The target is the bacterial ribosomal silencing factor RsfS: MQGTELQQFVIDKLEDSKAQDIVSIDVRGKSNITDCMVICTGTSNRHLMSVAHNLVDDCREAGIMPLGVEGQGISDWIIVDLGELMVHVMQEDSRRMYELEKLWS

The binder is an antibody Fv, which starts as: VH: QVQLVQSGAEVKKPGASVKVSCKASGYTSSLDLYNWMRQAPGQGLEWMGWILRVFGKTTYADKFQGRVTFTLDTSISTAYMELSRLRSDDTAVYYCARNNADTPIPMEYWGQGTLVTVSS VL: DVVMTQSPLSLPVTLGQPASISCRSSQSLVFPEGKNYLHWYLQKPGQSPQLLIYLASNRYSGVPDRFSGSGSGTDFTLKISRVEAEDVGVYYCMQSVQIPFTFGQGTKLEIK

Numbering is sequential along each chain. Antibody residues are marked heavy or light, and all others belong to RsfS. Nothing here has been assayed: structures and binding effects alike are computed predictions.

The site spans strands, loops and helices. The heavy chain covers Trp77, Ile79 and Tyr98 and reaches a largely hydrophobic pocket lined by Ile33, Met37, His88, Leu103 and Trp104. The light chain faces a helix bearing Asp93, Arg96 and Met97, while Glu70 and Asp76 add further negative charge to the site. Each trial edits the best design so far, called the parent sequence.

How would binding shift if the antibody took on light E33T? It is predicted to strengthen greatly. Light Glu33, in CDR-L1, puts a negative charge beside Asp93. Threonine is neutral and hydrogen bonds to that aspartate through both side chain and backbone, so the gain probably comes from turning repulsion into attraction. Although light Lys35 loses its salt bridge to Asp76, the edit joins the parent sequence.

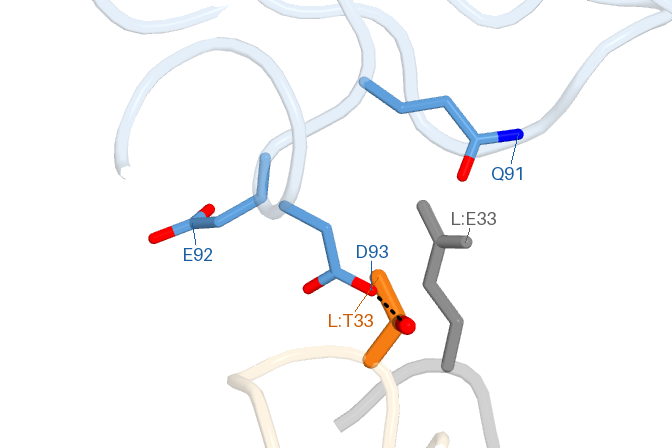
Light E33T beside Gln91, Glu92 and Asp93, with the old side chain gray, the new one orange and target residues blue. Each close-up shows one of several predicted models, with close polar atoms joined by dashes; the discussion ignores those that don't recur across predictions.

Would swapping the parent sequence for heavy D102S + heavy P104R improve it? No, the predicted change is a sideways step. In CDR-H3, heavy Ser102 keeps the backbone hydrogen bond to Asp76 and the contact with Trp77. Heavy Arg104 forms a salt bridge to Asp76, which the proline only grazes, and a hydrogen bond to Gln91. The cost of taking those groups out of water may offset the new bonds. Neither edit is kept.

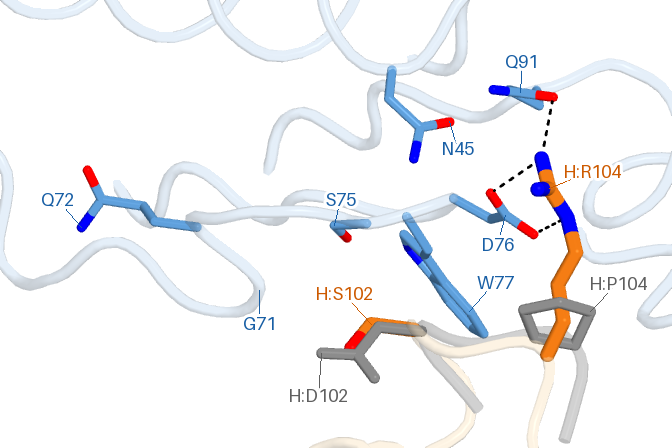
Heavy D102S + heavy P104R near Asp76, Trp77 and Gln91.

How does binding shift, if at all, with heavy F55I? It is expected to stay about level, so the parent sequence stands. Heavy Phe55, in CDR-H2, touches residues all around the hydrophobic pocket, whereas isoleucine reaches only Met37 and Trp104. The contacts do not explain why so much packing can go at so little cost.

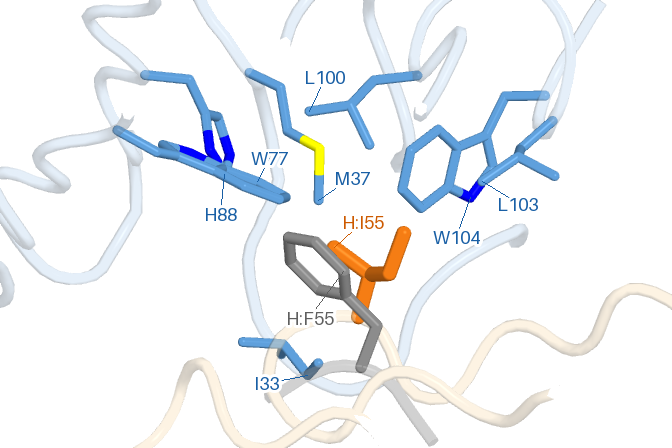
Heavy F55I among Ile33, Met37, His88, Leu103 and Trp104.

Does heavy A101P + light F31L hurt binding? Yes, predicted binding suffers, and both edits are dropped. Heavy Ala101 rests against Trp77 and Tyr98; proline trades that for a backbone hydrogen bond to Ser75, and neighboring heavy Asp102 loses its backbone bond to Asp76. Light Leu31 keeps the phenylalanine's contact with Asp93 but lets go of Arg96 and Met97. A rigid proline may distort CDR-H3, though this trial cannot separate the edits.

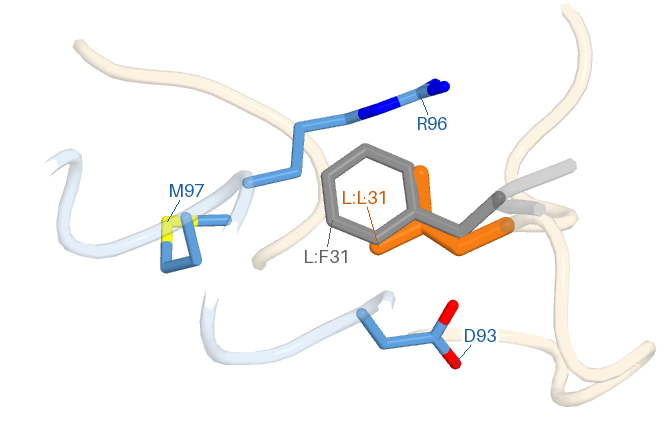
Light F31L beside Asp93, Arg96 and Met97.

Could light T33K give the antibody a tighter hold? No, the modelled hold is looser. Lysine gives up the threonine's hydrogen bonds and packing with Asp93 and reaches the backbone of Thr43 instead. An opposite charge does not guarantee a salt bridge, and a short polar side chain seems to fit better here. Threonine stays.

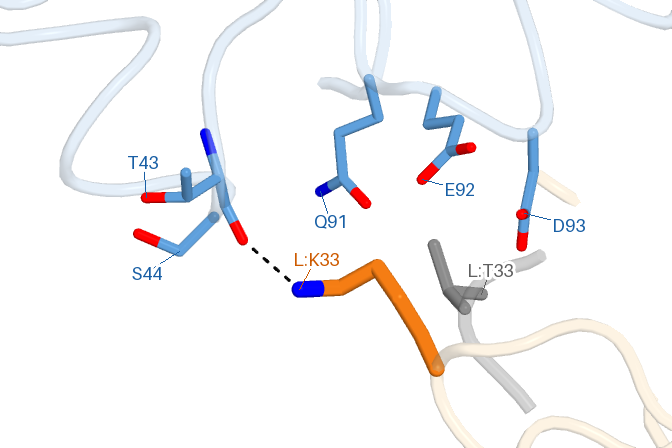
Light T33K with Thr43, Glu92 and Asp93.

What does heavy F55Y do to affinity? It raises the predicted affinity and enters the parent sequence. Tyrosine keeps most of the phenylalanine's pocket contacts, exchanges Trp77 for Met86 and adds a hydrogen bond to His88. The likely advantage is a polar partner for the histidine, carried on a ring that still suits its greasy neighbors.

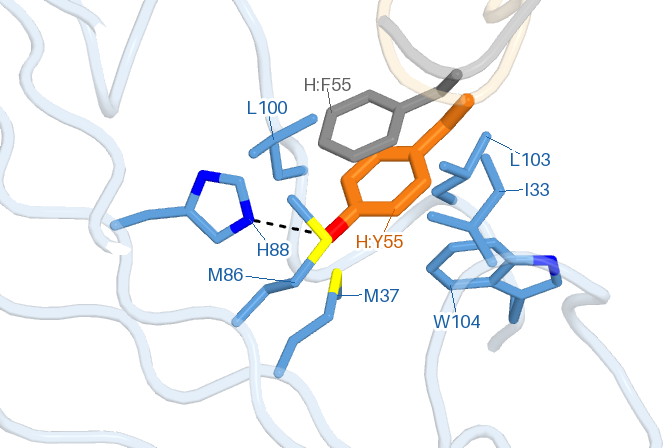
Heavy F55Y among Met37, Met86, His88 and Trp104.

How would binding respond to heavy S29Y + heavy V54M? It is predicted to change little. Heavy Tyr29 leans on Glu70 where serine offers a hydrogen bond, and heavy Ser30 takes over bonding to that glutamate. Heavy Met54 lies against Ile79, Met86 and His88, leaving the valine's contact with Trp77. These look like even trades, and neither edit is carried forward.

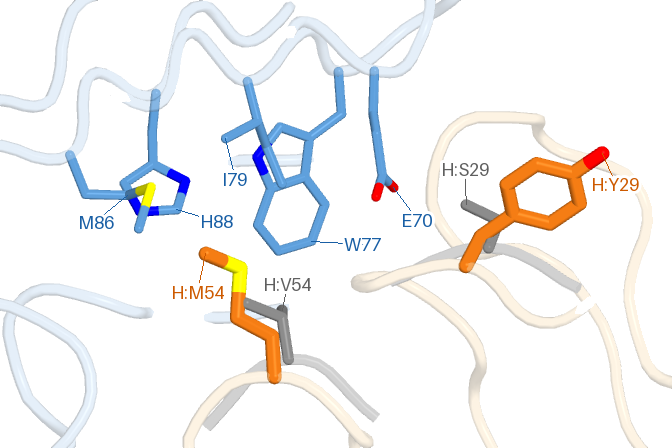
Heavy S29Y + heavy V54M with Glu70, Trp77, Ile79, Met86 and His88.

Would heavy D102N + light F31V improve on the parent sequence? No, it is computed to be a lateral move and is set aside. Heavy Asn102 holds the backbone of Asp76 and touches Trp77 just as aspartate does, suggesting that charge matters little here. Light Val31 loses the ring's contacts with Arg96 and Met97, while light Ile99 picks up Met97.

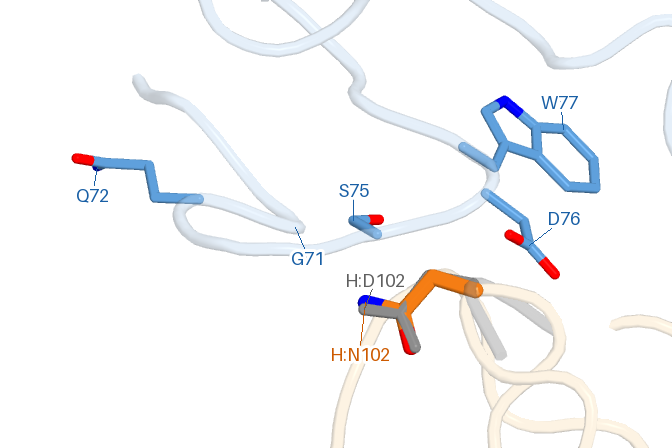
Heavy D102N near Ser75, Asp76 and Trp77.

Which way, if any, does binding move with heavy Y55Q + heavy D102F? It moves sharply downward in the prediction, and the pair is discarded. Heavy Gln55 loses the hydrogen bond to His88 and retains only Trp104 from the pocket. Heavy Phe102 keeps the backbone bond to Asp76 but leaves Trp77 for Glu70, Gly71 and Ser75. A polar side chain in a greasy pocket is a plausible cause, but either edit could contribute.

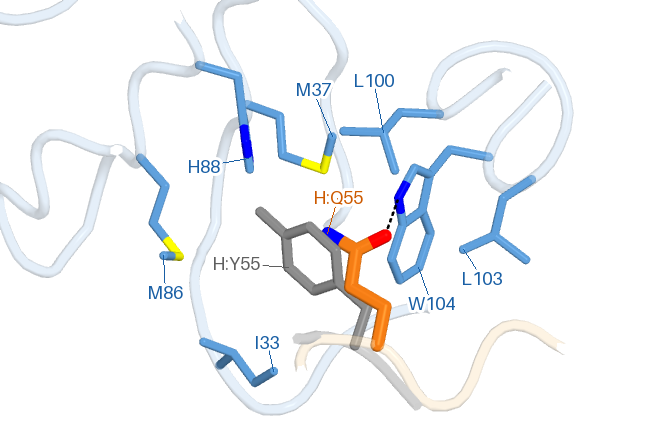
Heavy Y55Q among Ile33, Met37, His88 and Trp104.

Is binding harmed by heavy Y55M + heavy P104H? Yes, it is predicted to weaken, so the parent sequence is unchanged. Heavy Met55 touches Ser31, Met37 and Trp104 but lacks the tyrosine's wider packing and its bond to His88. Heavy His104 makes fuller contact with Asp76 than proline does. Losing the tyrosine may outweigh that addition, although neither edit is tested alone.

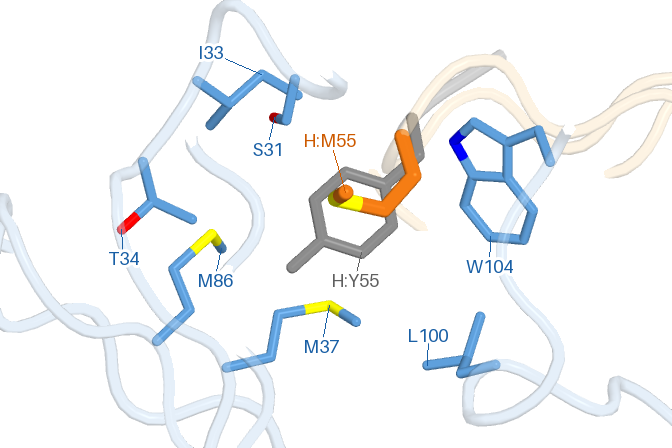
Heavy Y55M near Ser31, Met37 and Trp104.

Could heavy K57Y + light F31A tighten the grip on RsfS? Yes, the modelled grip is tighter, and both edits pass into the parent sequence. Heavy Lys57 touches only Leu103; tyrosine adds Leu100 and hydrogen bonds to the backbone of Tyr98 and Glu99. Light Ala31 gives up Arg96 and Met97, while the backbone of light Val97 gains a hydrogen bond to Arg96. The new tyrosine offers an appealing explanation, but the credit belongs to the pair.

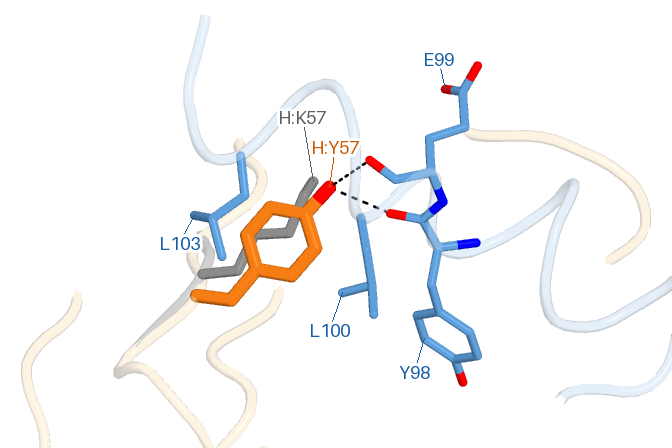
Heavy K57Y beside Tyr98, Glu99, Leu100 and Leu103.

What happens to affinity with light Y37E? The computed affinity falls, and the tyrosine stays. Light Tyr37 both touches Asp93 and hydrogen bonds to it. Glutamate removes those interactions and brings a negative charge close, probably recreating the kind of repulsion seen with light Glu33.

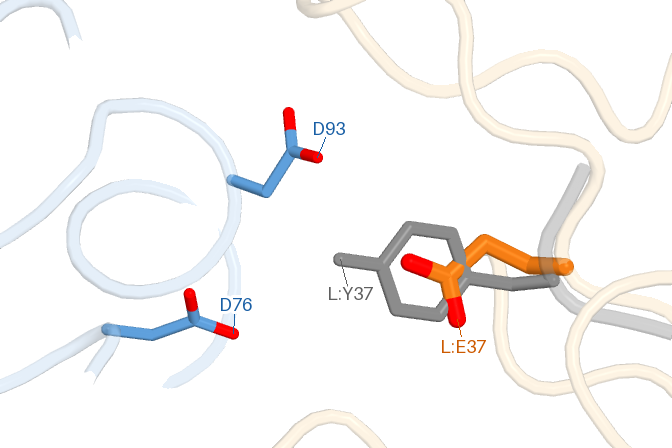
Light Y37E with Asp76 and Asp93.

How would binding change if the antibody carried heavy L33Y? It is expected to weaken, so the edit is dropped. Either side chain at this CDR-H1 position touches Tyr98. With tyrosine, however, heavy Ala101 loses Trp77 and Tyr98, and heavy Tyr57 loses its bond to the Tyr98 backbone. The larger ring may crowd its neighbors, costing more than some added CDR-H2 packing returns.

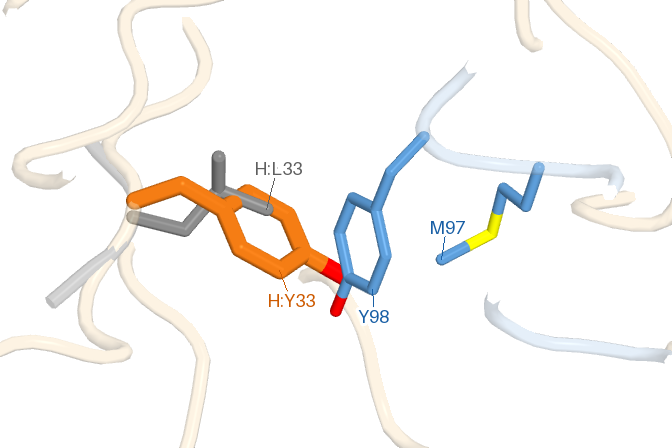
Heavy L33Y beside Met97 and Tyr98.

Would heavy L52I be a step up from the parent sequence? No, the two are predicted to bind about equally, and leucine remains. Isoleucine keeps the leucine's contact with Trp77 and adds Tyr98, while light Lys35 regains its salt bridge to Asp76. Either aliphatic side chain seems to serve, and the extra contacts bring no clear benefit.

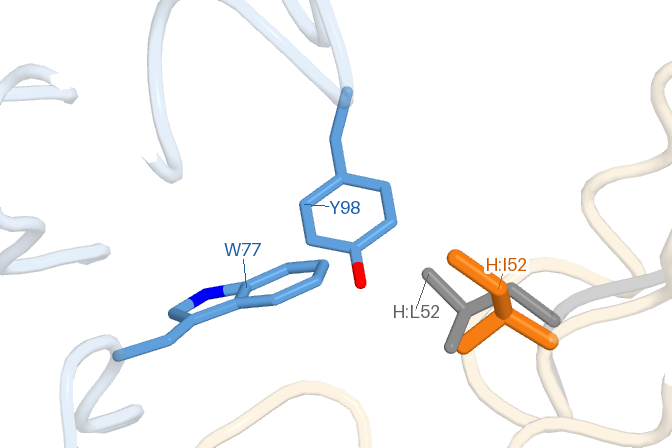
Heavy L52I beside Trp77 and Tyr98.

Does binding shift with heavy S30R + light P32W? It is not predicted to shift appreciably. Where heavy Ser30 simply touches Glu70, arginine forms salt bridges to Glu70 and Asp81. Light Trp32 keeps the proline's contacts with Glu92 and Arg96 and adds a backbone hydrogen bond to Asp93. Losses may cancel these gains, as heavy Tyr57 releases Glu99 and light Val97 releases Arg96. Neither edit is kept.

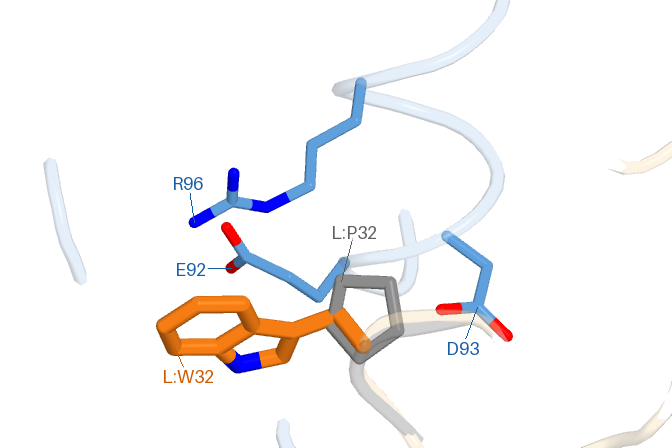
Light P32W near Glu92, Asp93 and Arg96.

The best design overall carries heavy F55Y + heavy K57Y + light F31A + light E33T. It is predicted to bind far better than the start, with a confidently modelled interface. Its sequence is: VH: QVQLVQSGAEVKKPGASVKVSCKASGYTSSLDLYNWMRQAPGQGLEWMGWILRVYGYTTYADKFQGRVTFTLDTSISTAYMELSRLRSDDTAVYYCARNNADTPIPMEYWGQGTLVTVSS VL: DVVMTQSPLSLPVTLGQPASISCRSSQSLVAPTGKNYLHWYLQKPGQSPQLLIYLASNRYSGVPDRFSGSGSGTDFTLKISRVEAEDVGVYYCMQSVQIPFTFGQGTKLEIK

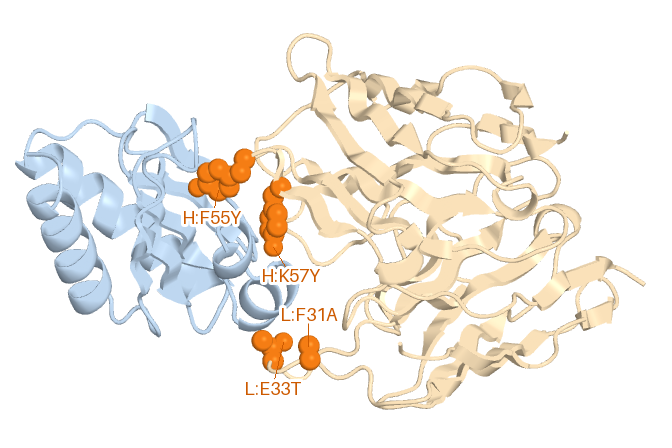
The whole final complex, with RsfS pale blue, the antibody pale orange and side chains that differ from the start as orange spheres.

So what does RsfS want from a binder? At Asp93, the predictions favor neutral hydrogen bond donors, namely light Thr33 and light Tyr37. In the pocket they favor heavy Tyr55, which combines hydrophobic packing with a bond to His88. Heavy Tyr57, lying along Tyr98 to Leu103, is favored in company with a small light Ala31.

Between these anchors, the favored design covers Trp77, Ile79, Met97 and Tyr98 with hydrophobic side chains: heavy Leu31, heavy Leu33, heavy Trp50, heavy Leu52, heavy Ala101 and light Phe101. Heavy position 102 holds Asp76 through its backbone and appears to accept several small polar residues.

The predictions argue against glutamate at light 33 or 37, lysine at light 33 and tyrosine at heavy 33. With less certainty, because these edits come in pairs, they also disfavor glutamine or methionine at heavy 55, proline at heavy 101 and phenylalanine at heavy 102. Variants that add salt bridges to Glu70, Asp76 or Asp81 show no clear predicted gain, so well-placed neutral hydrogen bonds on a snug hydrophobic surface look like the better investment.